Student: The target is the antitoxin Xre/MbcA/ParS-like toxin-binding domain-containing protein from Oceanithermus, possibly just one domain of it: MLTPVKELRSKRGRYDTRRIADYLGIPLKQVAEATRVSRQLLYQHPDAPKAQARAAAIERIIADLQTLYGSPEAVRAWMKTPAPVFGDQTAWEMIRLEPQGLEAVEAYVENLKEGNP

The starting minibinder is: MTEDDKKLLKMYQEIFVAIIDDDVDKGIKIYHENIEVAGKSEGGRILLKKAKRLSKIDLEKEPKAFKKKKQEVAEFLNAQMRKLNAKN

Predicted complex (target, then binder):
């Protein structure tokens, strides 16, 4: 009989990739792609150490976009908006699929915070 | 931020979601539901003109033209939302 282990995960302060999936309304498979780990790993360990650096960056991008656009619905729509600066890919496709895509989206969003296109 | 600015921001957010989903008619409907604030705003009037132009492009027959105009409308909406949120 398995005894639940209740306490350690919620107290660690690690990023929880299910939170990213829930926020964006997307399958965990895509978060696995974005964090460069397997879907099975994230199923078993949503706060897996291997996903933490990229999960933290994605959460910073989301937080910045919430400040810029004011609603979760608008942030989710922005993530689905193809843009010429991303070669007509969306920001989420850049993060998931391009080797330097996360860094490119981070830089773009930082520029938006400065009030210039 | 004024109450009118809050209403305008919410309108822009909802229209943006509709446009990204390719539902331009819904976006125009949302504009008219908010005409009291949108019609008095230069940004709102410009948005309506852009949205009407987009609604006249047939996505099935002219997908590249639609995509280009959609990006233009989306970029305009993004700028308006950022401007209003900067009024903290």

Tutor: Every structure and binding outcome we discuss is a computed prediction, not a measurement.

Student: The binder's Met81, in helix 4, rests against the target's Tyr69. Does M81Q give better predicted affinity than the starting design has?

Tutor: No, far poorer, and the model cannot place the variant reliably. Glutamine is similar in length but polar, so the tyrosine ring probably needs a greasier partner.

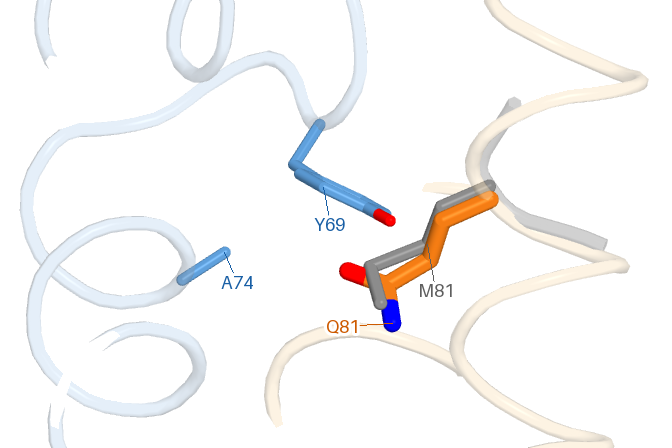
M81Q near the target's Tyr69 and Ala74, with the old side chain gray, the new one orange and target residues blue. Here and below, any dashes link polar atoms that lie close in one sampled model; the text counts only contacts that most of the models share.

Student: Gln13, in binder helix 1, hydrogen-bonds to the backbone of the target's Tyr69 and touches Ala74. Is the Q13Y variant an improvement?

Tutor: No, it's a large predicted step backward, with no trustworthy bound structure. A rigid ring probably cannot fit where the slender amide reaches the target's backbone.

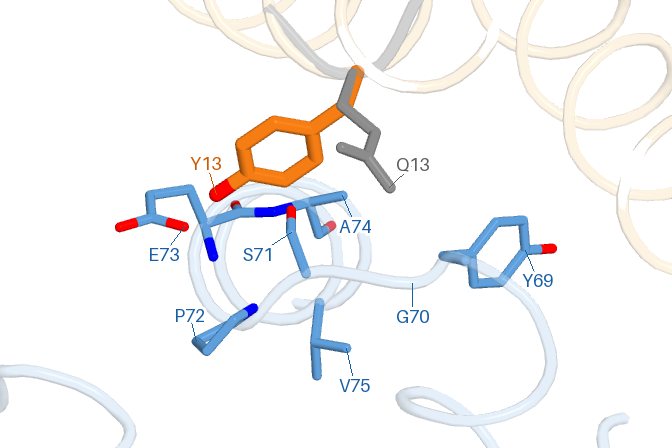
Q13Y laid onto the earlier design's pose, with the target's Tyr69, Gly70 and Ala74 among the residues drawn.

Student: The binder's Ile35, in helix 2, has no lasting contact with the target. Its Gln71, in helix 4, touches the target's Pro84 and hydrogen-bonds to Asp88. Should I35K/Q71L be considered a downgrade?

Tutor: No, a predicted upgrade, and it becomes the working design. Lys35 stays off the interface, while Leu71 grazes the target's Thr81 and Pro82. A nonpolar side chain may suit that loop, but the mutations arrive together, so neither can take the credit alone.

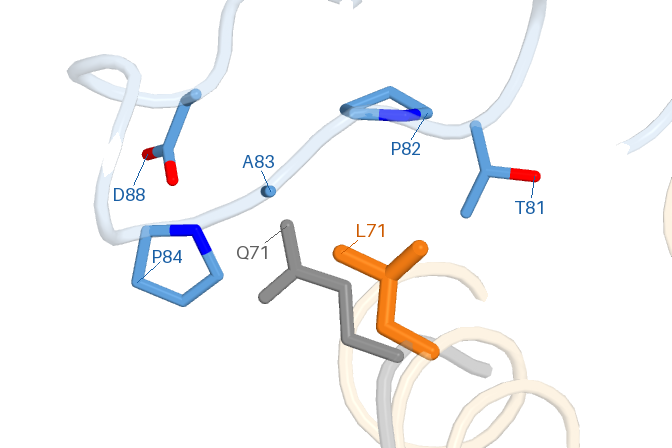
Q71L beside the target's Thr81, Pro82, Pro84 and Asp88.

Student: Gly43, in binder helix 3, doesn't engage the target. Suppose G43K were introduced. What would happen to binding?

Tutor: It is predicted to improve, so Lys43 joins the working design. The lysine doesn't engage the target either, so contacts don't explain the gain. Replacing a flexible glycine might steady the helix.

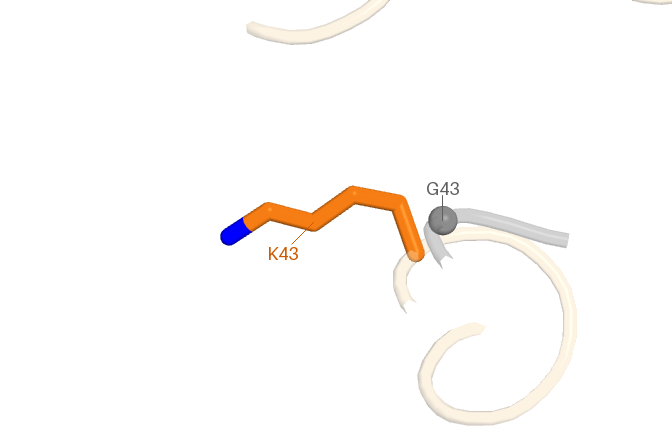
G43K, with no target residue close enough to draw.

Student: Asn78, in binder helix 4, leans on the target's Tyr69. Does N78Q give better affinity than the working design has?

Tutor: Yes, better predicted affinity, and it is carried forward. Gln78 keeps the Tyr69 contact and now also touches and hydrogen-bonds to the target's Trp78. The extra methylene probably brings the amide within reach of the tryptophan.

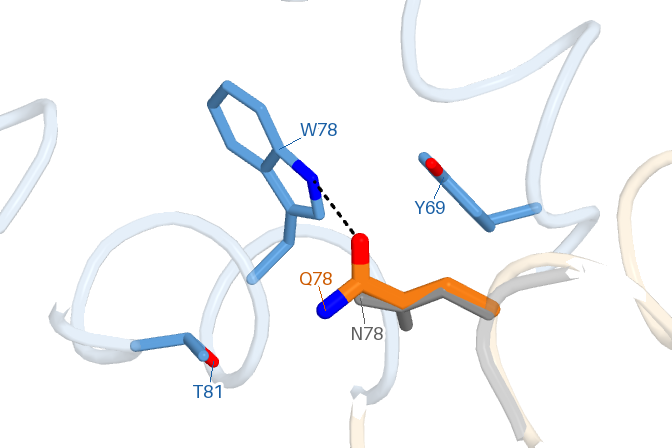
N78Q with the target's Tyr69, Trp78 and Thr81.

Student: Arg82, also in binder helix 4, lies against the target's Leu68, Tyr69 and Leu112, and hydrogen-bonds to Tyr69. Is the R82W variant an improvement?

Tutor: No, it's a big step backward in the predictions, and its placement on the target is uncertain. Arginine offers a long, flexible stem for packing and a polar tip for bonding, a combination that a broad indole probably cannot reproduce.

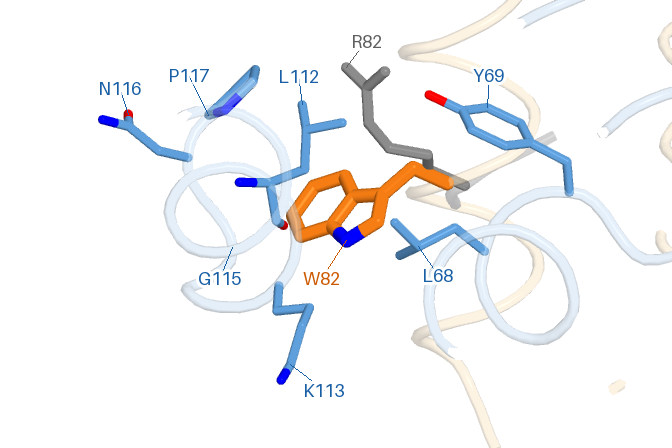
R82W among the target's Leu68, Tyr69, Leu112 and neighboring residues.

Student: Lys29, in binder helix 2, makes no persistent contact with the target. Should K29Q count as a downgrade?

Tutor: No, essentially a lateral move in predicted binding, and the working design keeps Lys29. Glutamine also stays clear of the target, so this charge seems to matter little.

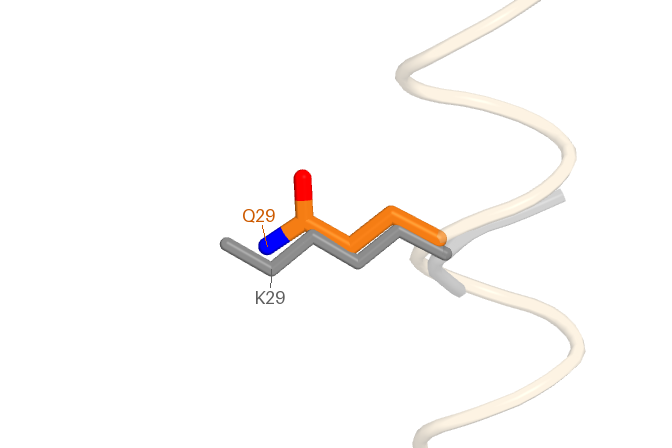
K29Q, with no target residue nearby.

Student: The binder's Gln78 touches the target's Tyr69 and Trp78 and hydrogen-bonds to the latter. What would Q78F do to binding?

Tutor: It is predicted to weaken sharply, and no dependable complex emerges. Aromatic neighbors might seem to invite another ring, but phenylalanine cannot make the hydrogen bond and may be too wide. Both amides fare better here.

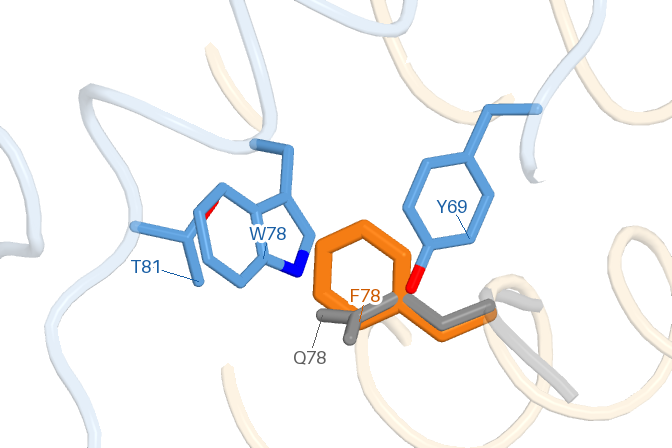
Q78F with the target's Tyr69, Trp78 and Thr81.

Student: Val17, in binder helix 1, sits against the target's Glu73. Does V17W give better affinity?

Tutor: No, the predicted affinity is much poorer. Trp17 touches the target's Arg76 and Ala77 as well as Glu73, but wider contact need not mean a better fit. Its bulk probably disturbs how helix 1 lies against the target's helix.

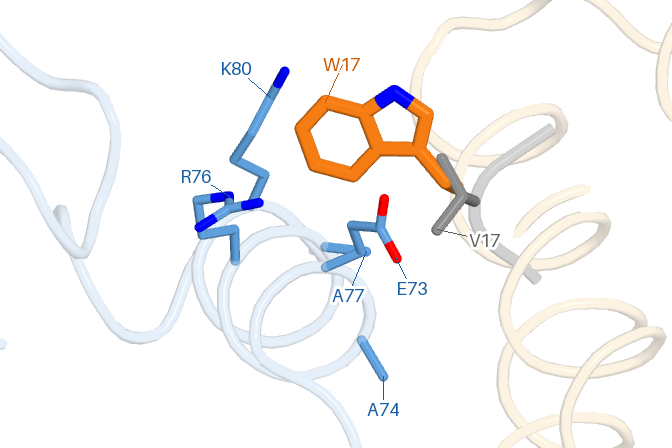
V17W with the target's Glu73, Arg76 and Ala77 among the residues drawn.

Student: Is V17M, replacing that same valine beside the target's Glu73, an improvement over the working design?

Tutor: No, it's a predicted step backward, though a smaller one. Met17 still meets Glu73, but the binder's Phe16 loses its contact with the target's Ala74. Together, these variants suggest that a compact residue at 17 lets the helix sit close.

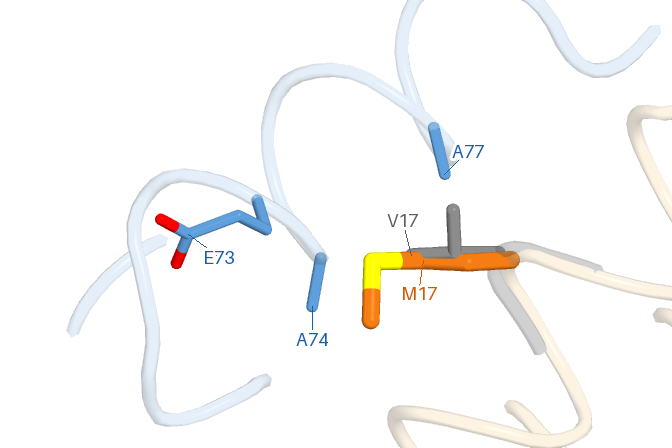
V17M beside the target's Glu73, Ala74 and Ala77.

Student: In the working design, Asp21 of helix 1 forms a salt bridge with the target's Lys80. Asn85 of helix 4 touches the target's Leu68 and hydrogen-bonds to its backbone. Should D21Y/N85F be considered a downgrade?

Tutor: Yes, a severe predicted downgrade. Tyr21 touches and hydrogen-bonds to Lys80, and Phe85 spreads over the target's Leu68, Tyr69 and Gly70. However, the salt bridge and the backbone bond are gone, and the binder's Ile20 loses touch with Lys80. The new contacts apparently don't compensate, though the blame can't be divided between the mutations.

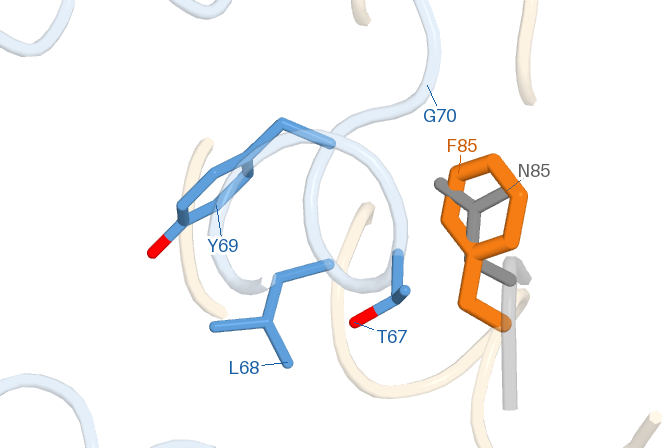
N85F near the target's Thr67, Leu68, Tyr69 and Gly70.

Student: The binder's Phe16, in helix 1, nestles against the target's Ala74, Ala77 and Trp78, while its Arg82 meets Leu68, Tyr69 and Leu112. Suppose F16E/R82G were introduced?

Tutor: Predicted binding drops steeply, and the model finds no convincing arrangement. Glutamate would put a charge against a nonpolar patch, while glycine removes the arginine side chain and may loosen the helix. Either could be enough.

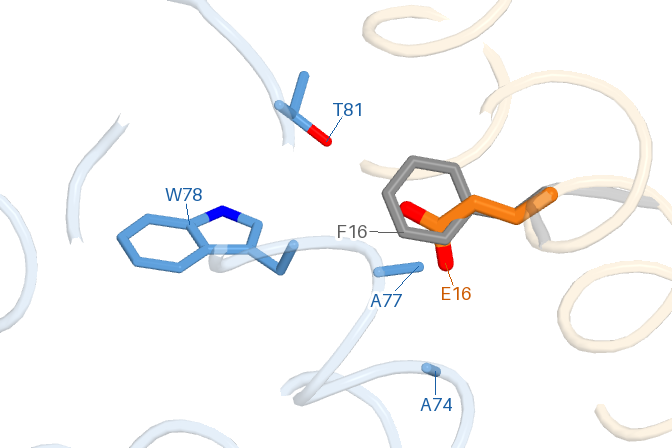
F16E laid onto the earlier design's pose, with the target's Ala74, Ala77, Trp78 and Thr81.

Student: Back to the binder's Met81, which rests on the target's Tyr69. Does M81S give better affinity?

Tutor: No, far poorer predicted affinity, without a reliable docked structure. Serine is short as well as polar. With glutamine also faring badly, the likely need is for a nonpolar side chain that reaches the ring.

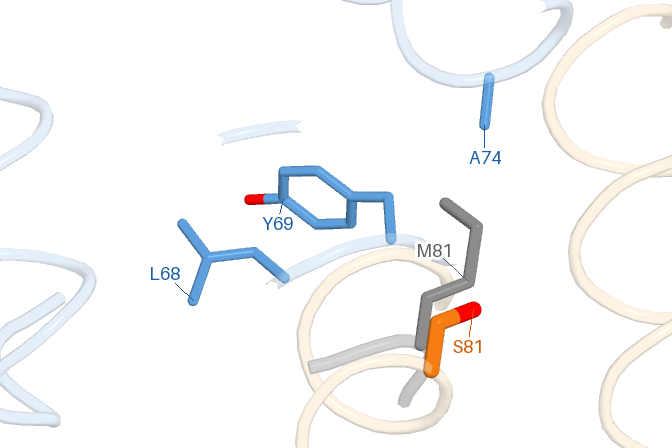
M81S with the target's Leu68, Tyr69 and Ala74.

Student: Is R82F an improvement, given that the binder's arginine contacts the target's Leu68, Tyr69 and Leu112?

Tutor: No, it's a major predicted step backward, and the binding mode is again uncertain. Phenylalanine could suit leucines in principle, but it cannot hydrogen-bond to Tyr69. As with tryptophan, hydrophobic bulk seems no substitute for arginine's shape and polar tip.

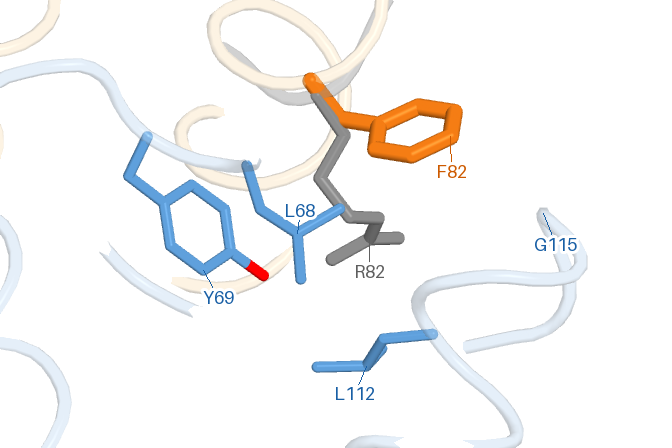
R82F with the target's Leu68, Tyr69, Leu112 and Gly115.

Student: Lys67, in binder helix 4, starts out in a salt bridge with the target's Asp88 but only brushes it in the working design. Should K67H count as a downgrade?

Tutor: No, it's predicted to be a sideways move, and Lys67 stays. His67 holds no contact with the target, which suggests that the remaining link to Asp88 contributes little.

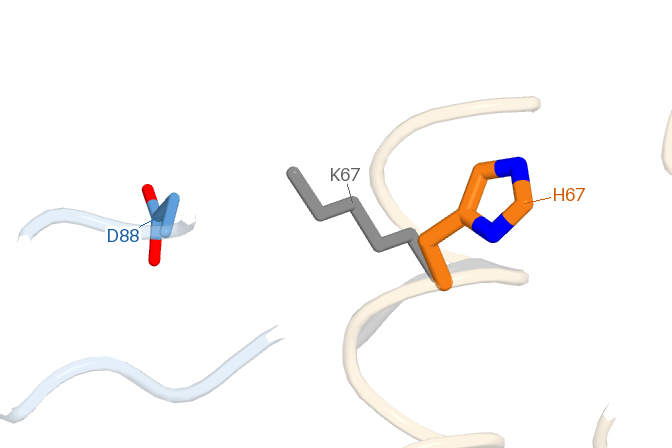
K67H near the target's Asp88.

Student: Val73, in binder helix 4, is off the interface. What would happen to binding with V73I?

Tutor: Probably little change at all, by the prediction, so valine is retained. Isoleucine is a similar branched, nonpolar residue and doesn't engage the target either.

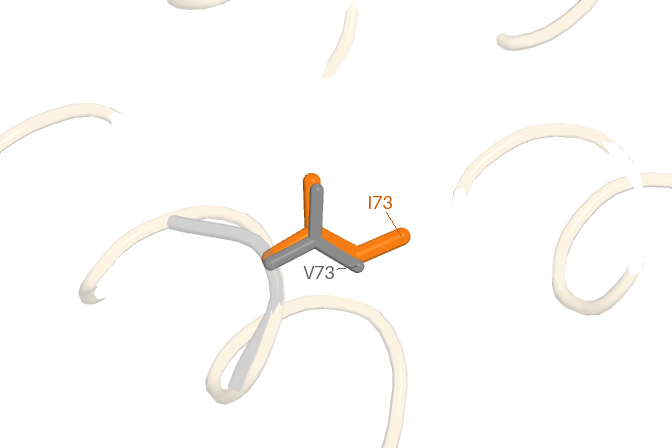
V73I, with no target residue in range.

Student: Does R82A, at the binder arginine that meets the target's Leu68, Tyr69 and Leu112, give better affinity?

Tutor: No, much poorer predicted affinity. Ala82 only skims the target's Leu68 and Asn116. Elsewhere, the binder's Leu71 loses its contact with the target's Pro82, and its Gln78 loses the hydrogen bond to Trp78. Since small and large replacements both fare badly, arginine probably helps hold helix 4 in position.

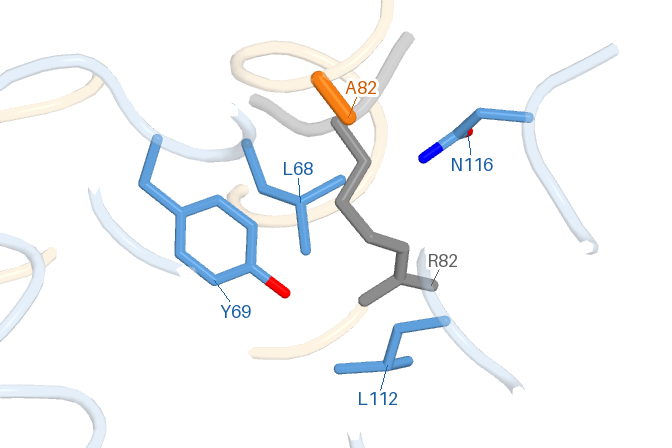
R82A with the target's Leu68, Tyr69, Leu112 and Asn116.

Student: Gly39, in binder helix 2, has no regular partner on the target. Is the G39N variant an improvement?

Tutor: No, it's predicted to be on par, and Gly39 remains. Asparagine gains no partner either. Unlike the change at 43, replacing this glycine brings no apparent benefit.

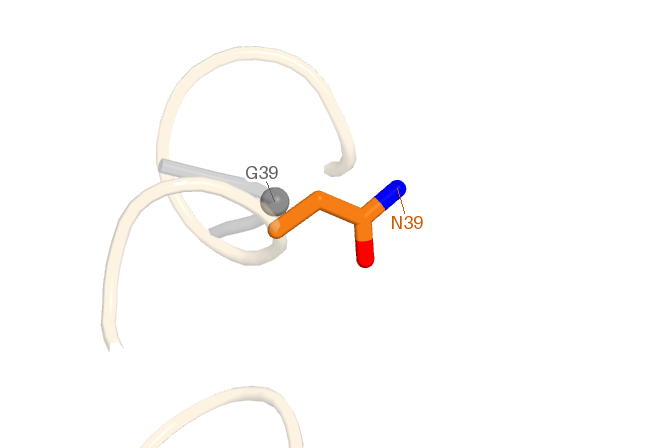
G39N, with no target residue close by.

Student: Neither Tyr12 in binder helix 1 nor Lys69 in binder helix 4 keeps up a contact with the target. Should Y12F/K69L be considered a downgrade?

Tutor: No, essentially a lateral move in the predictions, so the working design is unchanged. Both positions become more hydrophobic, but neither new side chain engages the target.

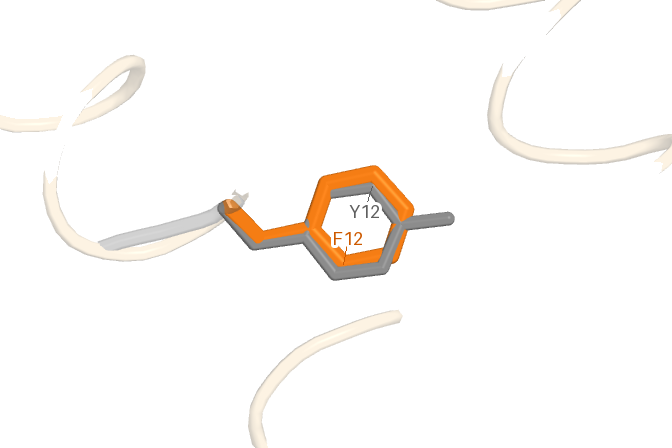
Y12F, with no target residue near enough to show.

Student: Which design is best overall?

Tutor: The one carrying I35K/G43K/Q71L/N78Q. Its predicted binding is far better than the starting design's, and its interface is modeled with confidence.

Its sequence is: MTEDDKKLLKMYQEIFVAIIDDDVDKGIKIYHENKEVAGKSEKGRILLKKAKRLSKIDLEKEPKAFKKKKLEVAEFLQAQMRKLNAKN

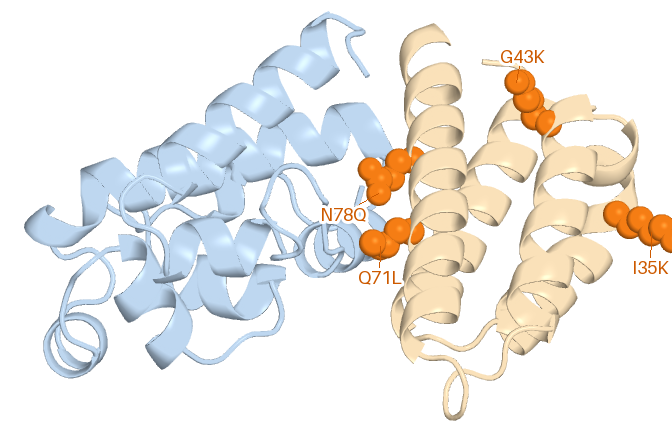
The whole final complex, with the target pale blue, the binder pale orange and the side chains that differ from the start as orange spheres.

Student: So what does this target want from a binder?

Tutor: The predictions favor binder helices 1 and 4 fitting closely around the target's Leu68, Tyr69 and the stretch from Glu73 to Pro82.

On helix 1, they favor Gln13 bonding to the target's Tyr69 backbone and a compact Val17 beside Glu73. The best design also keeps nonpolar Phe16 against Ala74, Ala77 and Trp78, Ile20 against Ala77, Lys80 and Thr81, and acidic Asp21 paired with Lys80. Of these three positions, 16 and 21 are changed only in double variants, and 20 not at all.

On helix 4, they favor Gln78 reaching the target's Trp78, nonpolar Met81 on Tyr69, and Arg82 both packing and hydrogen-bonding around Leu68, Tyr69 and Leu112. Asn85 bonding to the Leu68 backbone and Leu71 beside Pro82 complete the modeled interface, though neither is tested alone. Away from the target, most changes are neutral, with Lys43 a gain that contacts don't explain.

The predictions argue against aromatic rings in place of the hydrogen-bonding residues at 13, 78 and 82, larger side chains at 17, polar ones at 81, and trimming away Arg82.